# A nanobody against a bacterial addiction module toxin

The target was a bacterial addiction module toxin: MYQVKFTSAFKKSYKRIKKRGLEMALLDEVIEKLRLGQTLEEKYRDHELKGNFVGFRECHIKPDWLLIYLIEDDILTLTLADTGSHADLFKM

The starting nanobody, numbered sequentially along its chain, was: QVKLEESGGGLVQAGRSLRLSCAASEHTLSRFHLGWFRQAPGKERESVAVISSLSGSPSYADSVKGRFTISRDNAKKTLYLQMNSLKPEDTAVYYCAAYLILEGSYASWGQGTQVTVSS

This is the structural model for those sequences.
Amino acid sequence: MYQVKFTSAFKKSYKRIKKRGLEMALLDEVIEKLRLGQTLEEKYRDHELKGNFVGFRECHIKPDWLLIYLIEDDILTLTLADTGSHADLFKM
Amino acid sequence: QVKLEESGGGLVQAGRSLRLSCAASEHTLSRFHLGWFRQAPGKERESVAVISSLSGSPSYADSVKGRFTISRDNAKKTLYLQMNSLKPEDTAVYYCAAYLILEGSYASWGQGTQVTVSS
Repeated sequence: MYQVKFTSAFKKSYKRIKKRGLEMALLDEVIEKLRLGQTLEEKYRDHELKGNFVGFRECHIKPDWLLIYLIEDDILTLTLADTGSHADLFKM
Repeated sequence: QVKLEESGGGLVQAGRSLRLSCAASEHTLSRFHLGWFRQAPGKERESVAVISSLSGSPSYADSVKGRFTISRDNAKKTLYLQMNSLKPEDTAVYYCAAYLILEGSYASWGQGTQVTVSS
């Protein structure tokens, strides 16, 4: 089971997503699964990111609601790096 | 805020069983993760078993898998931890908790119950 850390980017994005009225319980459930070291179900489409995000993973809370995170097993840490829509996280 | 009270701890020989109970003051616990945590002397508090808020699926620390079972009784507003095949390494103060990861300010903890396992 992992210690959870939040980046500044995640905290800002979380506030934005919460203002939009998205169901925060869905996000919290996925984070808890990750904290517990569970494998995410196929519907979350969890996968590794590449390029500038080497080591990070992305999963889908909903089709256009992403969570970007990093697991460091050697220090038992789950870092929540960012969250939001594709438009929020990637320039259009 | 949910108020939580643990009970059922005590002294027990290795290989025997205990059942911990956690009584909740609030009727609705459905929006929280519910869990048992423990803290041994000189060690950090660790997760033992959790029932997640939405799925209700139990999860266990590797050190207790197959020996401990978390359950809840919604009618009695009570969370349980059945601890079988106890080992001296299970000696700790056990806490129940109702929490969310993102809204940590809503976390509620009991005062703890001591479990001591003798060889």

Every structure and binding outcome here was a computational prediction, and none was measured.

## 1. S57D

We began in the nanobody's CDR2, where Ser57 had no steady contact with the toxin. With S57D, predicted affinity rose, and this variant became the current lead. The new aspartate sat near the toxin's Glu41, a like charge, so the contacts did not explain the gain.

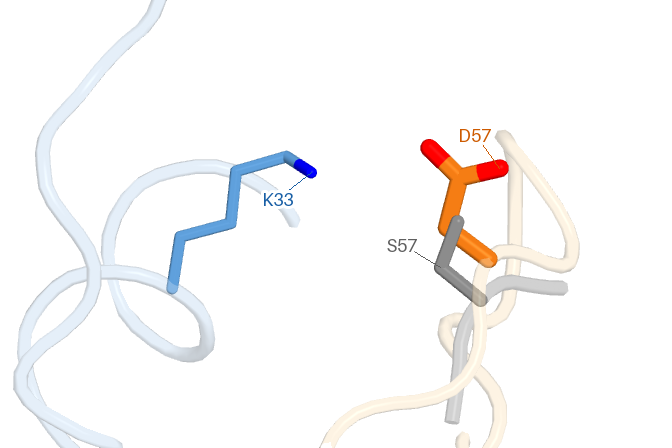
S57D near target Lys33, with the old side chain gray, the new one orange and target residues blue. Here and below, any dashes link polar atoms that lie close in one sampled model; only those that persist from model to model count as bonds in the text.

## 2. D57E and L102Q

D57E lengthened that acid near Glu41. L102Q replaced a CDR3 leucine that nestled against the toxin's Phe10, Tyr14, Leu27, Asp28 and Ile31, its backbone hydrogen-bonding to Asp28. Predicted affinity fell sharply, and no reliable complex emerged. A polar amide probably suited this greasy patch poorly, though Glu57 may have contributed.

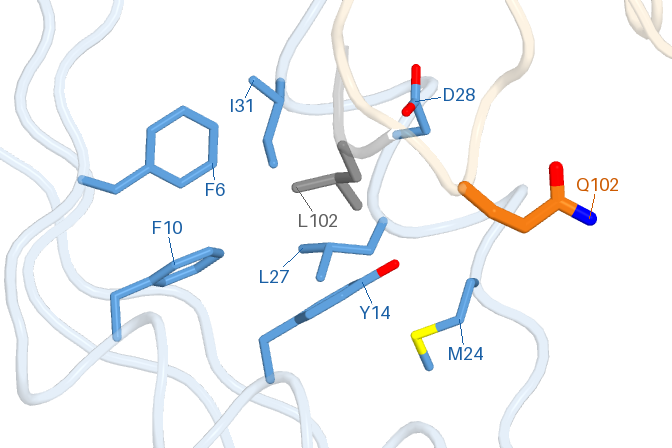
L102Q overlaid on the earlier pose, with target Phe10, Tyr14, Leu27 and Ile31.

## 3. Y99W and I101V

In CDR3, Y99W replaced a tyrosine hydrogen-bonded to the toxin's Glu32 and Arg35. I101V shortened a residue lying against Asp28, Ile31 and Glu32. Predicted affinity dropped steeply, leaving the binding geometry uncertain. Losing the tyrosine hydroxyl was one possible cause.

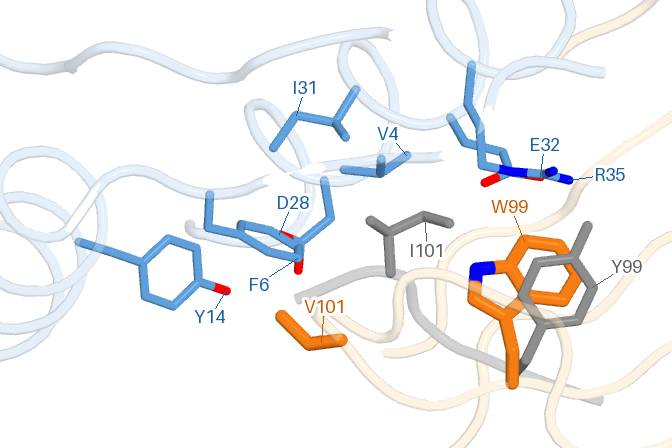
Y99W and I101V with target Asp28, Ile31, Glu32 and Arg35.

## 4. Y99S and L100E

Y99S removed the ring resting on the toxin's Glu32, while L100E replaced a leucine touching its Asp28. The result was a large fall in predicted affinity, with no dependable pose. Serine was probably too short to stand in for tyrosine, and glutamate could have repelled Asp28.

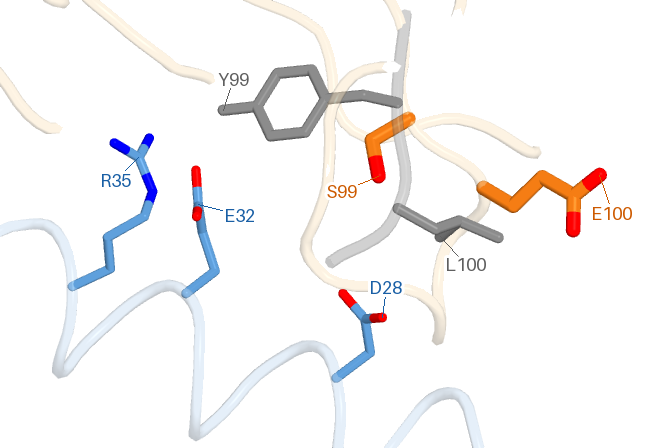
Y99S and L100E overlaid on the earlier pose, with target Asp28, Glu32 and Arg35.

## 5. L34M and S53R

L34M changed a CDR1 residue with no steady target contact. S53R replaced a CDR2 serine whose side chain and backbone both hydrogen-bonded to the toxin's Glu29. Predicted affinity fell. Met34 made no lasting contact either, and Arg53 leaned on Ala25 without those bonds. The nanobody's Ser59 also lost its bond to Gln38, and its Ile101 stopped packing on Asp28. Together these losses may have accounted for the fall.

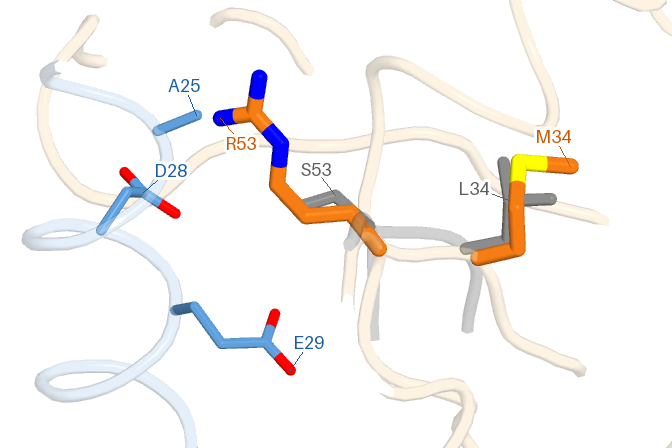
S53R and L34M with target Ala25, Asp28 and Glu29.

## 6. S53R and L100R

Here S53R, at the serine holding the toxin's Glu29, was paired with L100R, at the leucine against its Asp28. Predicted affinity went down a long way. Arg53 touched Ala25 and kept only the backbone bond, while Arg100 merely grazed Asp28. Neither formed a salt bridge, so positive charge apparently earned little just by being near acids.

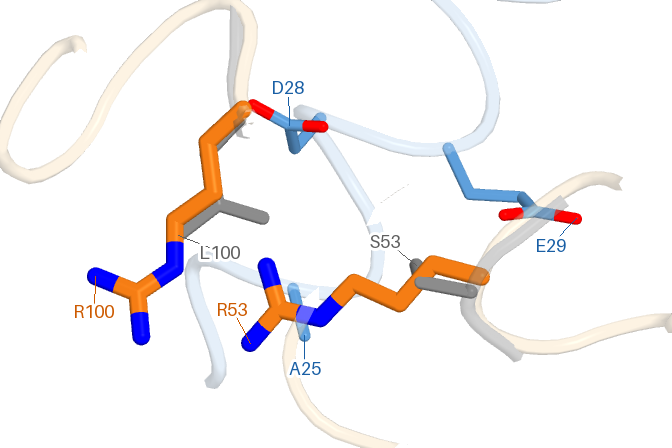
S53R and L100R with target Ala25, Asp28 and Glu29.

## 7. Y99W

What about Y99W alone, at the tyrosine bonded to the toxin's Glu32 and Arg35? Predicted affinity fell sharply, and the nanobody could not be placed reliably. This replacement was therefore enough to cause a large loss in this lead, perhaps because tryptophan was bulkier and lacked the hydroxyl.

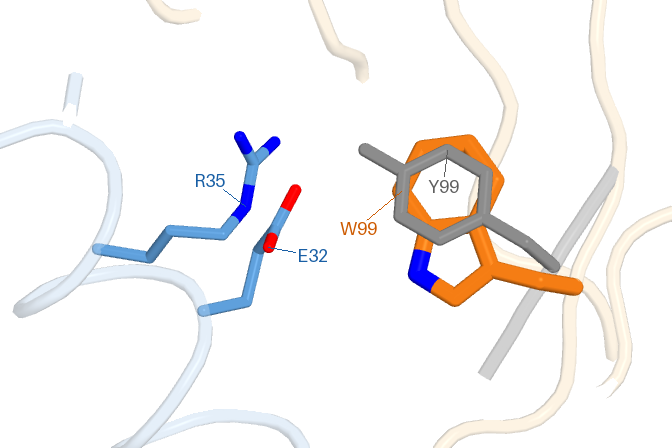
Y99W overlaid on the earlier pose, with target Glu32 and Arg35.

## 8. Y99L and L102F

Y99L removed the hydrogen-bonding ring beside the toxin's Glu32 and Arg35, and L102F enlarged the leucine in its Phe10 and Tyr14 patch. A steep fall in predicted affinity followed, without a trustworthy pose. Leucine could not supply tyrosine's polar bonds, and phenylalanine may have crowded the patch.

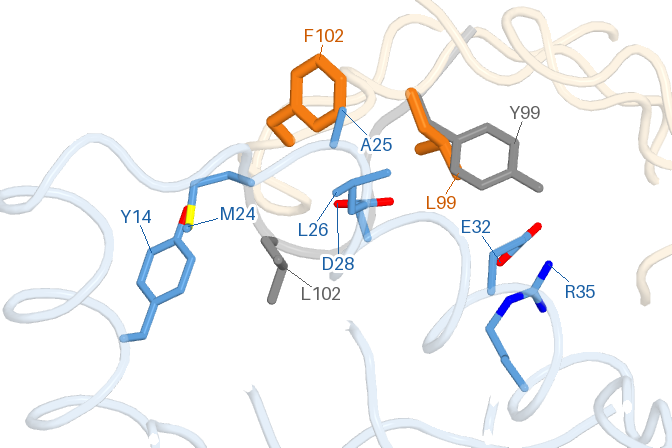
Y99L and L102F overlaid on the earlier pose, with target Tyr14, Asp28, Glu32 and Arg35.

## 9. S52L and S53R

Back in CDR2, S52L replaced a serine that only brushed the toxin's Glu29, and S53R replaced its hydrogen-bonded neighbour. Predicted affinity rose sharply, and both were carried forward. Leu52 lay across Glu29, Glu32 and Lys33, while Arg53 kept just the backbone bond and the nanobody's Ile101 eased off Asp28.

Why might a greasy residue suit such charged company? Glutamate and lysine have hydrocarbon stems, which leucine can cover. That packing was the likeliest source of the gain, although Leu52 was never tested alone.

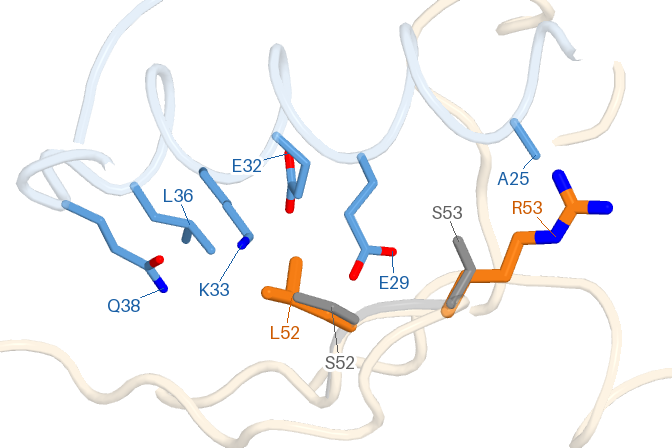
S52L and S53R with target Glu29, Glu32 and Lys33.

## 10. Y99W and I101V

Y99W and I101V returned on the current lead, where Tyr99 bonded to the toxin's Glu32 and Arg35, and Ile101 touched Ile31 and Glu32. Predicted affinity fell. This time a pose held: Val101 kept isoleucine's contacts, and Trp99 bonded to Glu32 but not Arg35. The nanobody's Ser47 and Ser59 lost their bonds to Arg35 and Gln38, suggesting that the larger ring disturbed this polar edge.

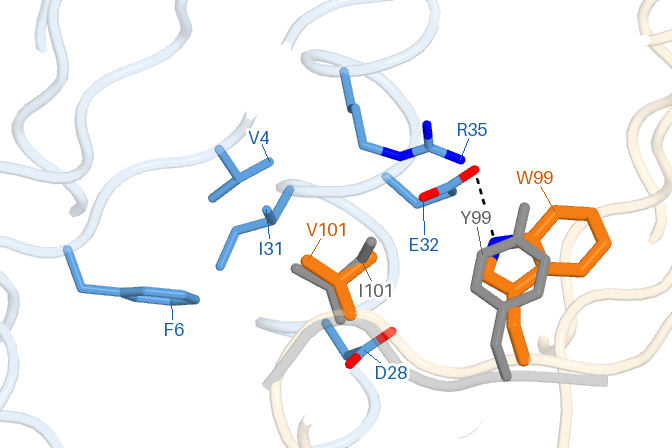
Y99W and I101V with target Ile31, Glu32 and Arg35.

## 11. L100R and I101V

L100R changed a leucine now only skimming the toxin's Asp28, and I101V trimmed the isoleucine against Ile31 and Glu32. Down went predicted affinity. Arg100 remained marginal, while Val101 kept the old contacts and added Val4, so the contacts offered no clear explanation.

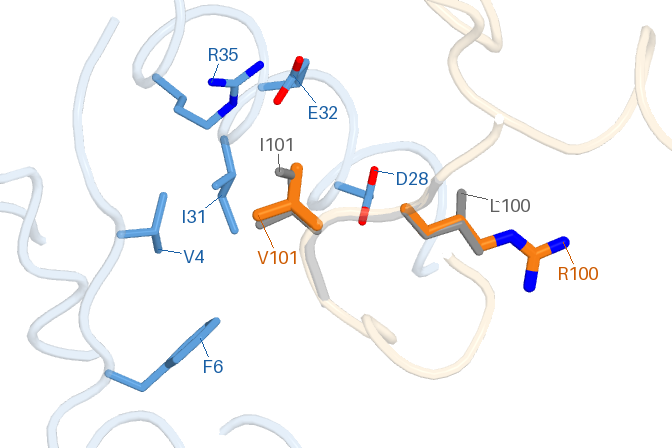
L100R and I101V with target Val4, Asp28, Ile31 and Glu32.

## 12. L100R and E103D

L100R, again beside the toxin's Asp28, came with E103D. In CDR3, Glu103 had hydrogen-bonded to the toxin's Tyr14 and formed a salt bridge with its Lys18. Predicted affinity declined. Asp103 held neither partner, probably because it was one carbon too short. Arg100 still hardly engaged, and the nanobody's Ser59 let go of Gln38.

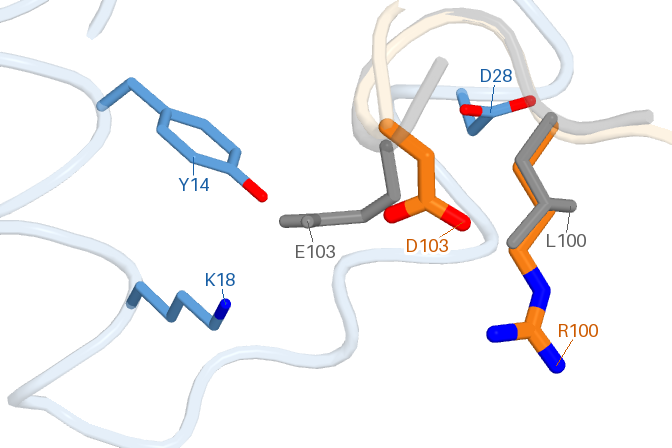
E103D and L100R with target Tyr14, Lys18 and Asp28.

## 13. L52Y and L102F

L52Y and L102F put rings in place of two leucines, one on the toxin's Glu29, Glu32 and Lys33, the other in its hydrophobic patch. Predicted affinity fell heavily. Yet Tyr52 added Leu36, and Phe102 added Phe6. Elsewhere some packing was gained, but the nanobody's Ser47 lost Met1 and Arg35, and its Ser59 lost the bond to Gln38. The extra bulk may have shifted the whole fit.

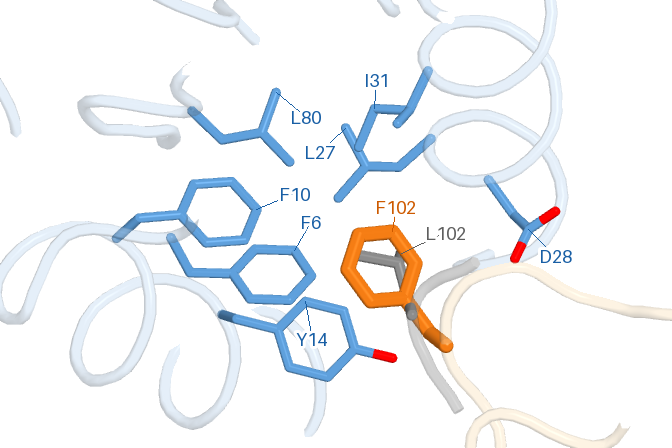
L102F with target Phe6, Phe10, Tyr14, Leu27 and Ile31.

## 14. V50F and L54K

In CDR2, V50F enlarged a valine touching the toxin's Leu36. L54K replaced a leucine resting on Ala25, Leu26 and Glu29. Predicted affinity plunged, and no convincing complex was found. Either crowding at Leu36 or a charge on a largely nonpolar surface could have been responsible.

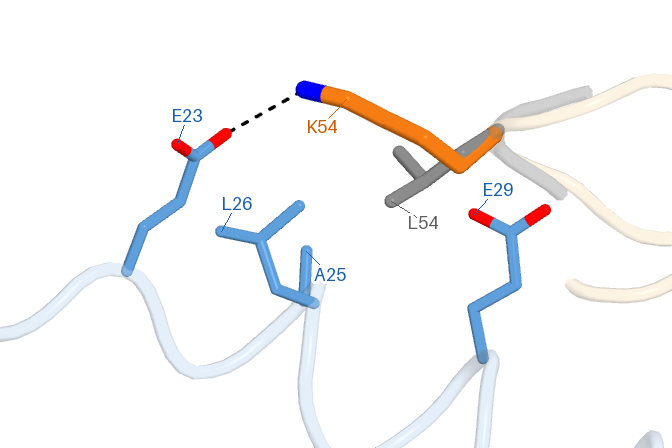
L54K with target Glu23, Ala25, Leu26 and Glu29.

## 15. L100Y and I101T

L100Y changed the leucine grazing the toxin's Asp28, and I101T made its neighbour against Ile31 and Glu32 polar. Predicted affinity held about steady, and the current lead stayed. Tyr100 remained peripheral, while Thr101 gave up Ile31 but hydrogen-bonded to Glu32. The nanobody's Arg53 gained Ala25 and a salt bridge to Asp28, and its Leu102 reached Phe6. Gains and losses may have cancelled.

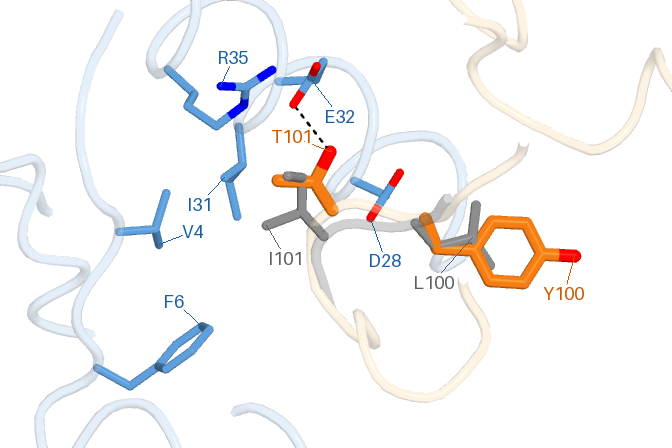
L100Y and I101T with target Asp28, Ile31 and Glu32.

## 16. H33Y and S59D

H33Y replaced a CDR1 histidine that bonded to the toxin's Asp28 and touched Glu29 and Glu32. S59D replaced the CDR2 serine bonded to Gln38. The fall in predicted affinity was large, and the pose became uncertain. Tyrosine may have been too long for histidine's place, or aspartate unwelcome near this acidic face.

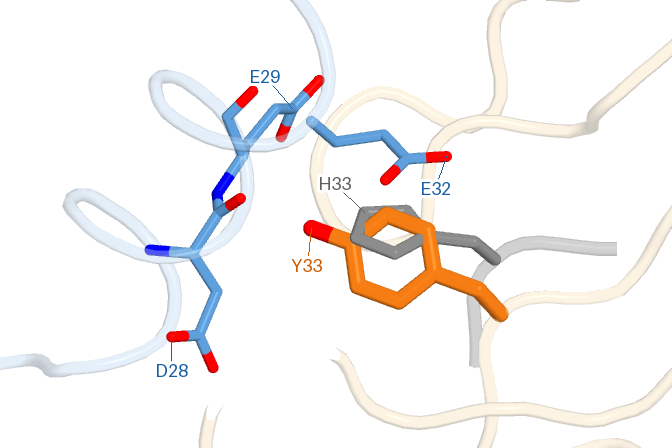
H33Y with target Asp28, Glu29 and Glu32.

## 17. I101V and G104P

I101V, at the isoleucine against the toxin's Ile31 and Glu32, was joined by G104P, at a CDR3 glycine with no steady contact. Predicted affinity rose, making this the current lead. Val101 added Val4 and kept the backbone bond to Asp28, while Pro104 stayed clear of the toxin. Valine had made those same contacts in variant 11, so proline may have helped by stiffening the loop, though it was never isolated.

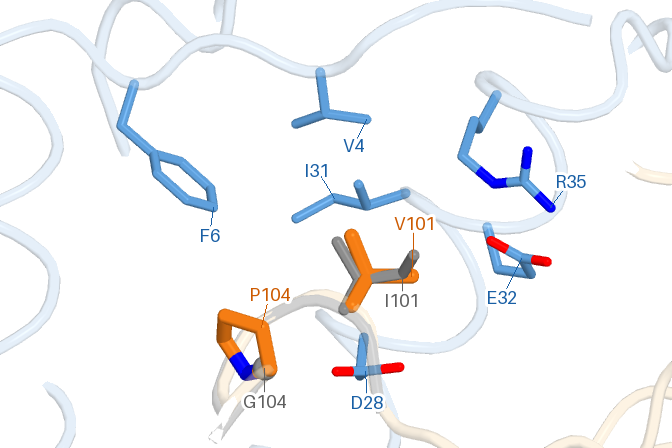
I101V and G104P with target Val4, Asp28, Ile31 and Glu32.

## 18. L52Y and S55R

L52Y enlarged the leucine on the toxin's Glu29, Glu32 and Lys33. S55R replaced a CDR2 serine holding Glu29 through both side chain and backbone. Predicted affinity dropped sharply. Tyr52 again reached Leu36, but Arg55 made no steady contact, and the nanobody's Arg53 lost its backbone bond to Glu29. The loop's hold on that glutamate had apparently loosened.

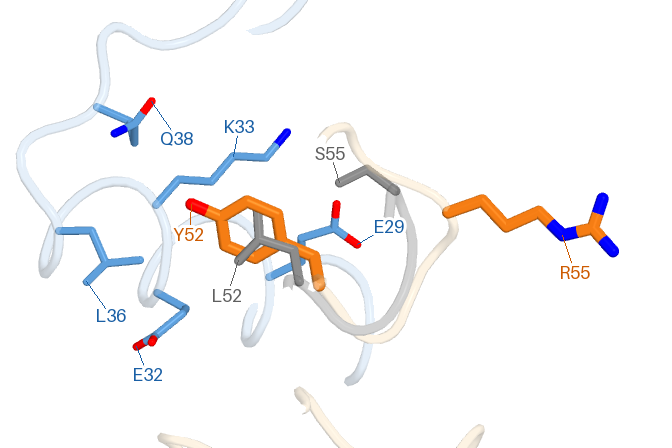
L52Y and S55R with target Glu29, Glu32, Lys33 and Leu36.

## What this target wanted

The best design was variant 17, carrying S52L, S53R, S57D, I101V and G104P. Its modelled interface was confident, and its predicted affinity stood far above the start.

Its sequence was: QVKLEESGGGLVQAGRSLRLSCAASEHTLSRFHLGWFRQAPGKERESVAVILRLSGDPSYADSVKGRFTISRDNAKKTLYLQMNSLKPEDTAVYYCAAYLVLEPSYASWGQGTQVTVSS

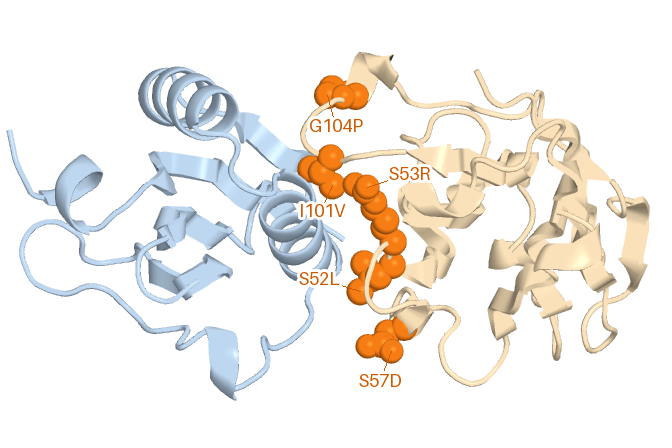
The final complex, with the target pale blue, the nanobody pale orange and changed side chains as orange spheres.

The predictions favored a nanobody that gripped the toxin's helix around Asp28, Glu29 and Glu32. In CDR2, that meant backbone bonds from positions 53 to 55 to Glu29, a small serine at 55, and leucines at 52 and 54 for packing. Val50 covered the toxin's Leu36, Ser59 bonded to its Gln38, and CDR1's His33 held its Asp28.

In CDR3, they favored tyrosine at 99, a compact branched residue at 101, leucine at 102 for the hydrophobic patch, and glutamate at 103, long enough to reach the toxin's Tyr14 and Lys18. Aspartate at 57 and proline at 104 belonged to the favored design without gripping the target.

They disfavored every variant that replaced Tyr99, put rings at 52 or 102, made 102 polar, or charged position 100. Most of those replacements came in pairs, so individual blame remained uncertain. Overall, the predictions favored side chains of the right size over extra bulk or extra charge.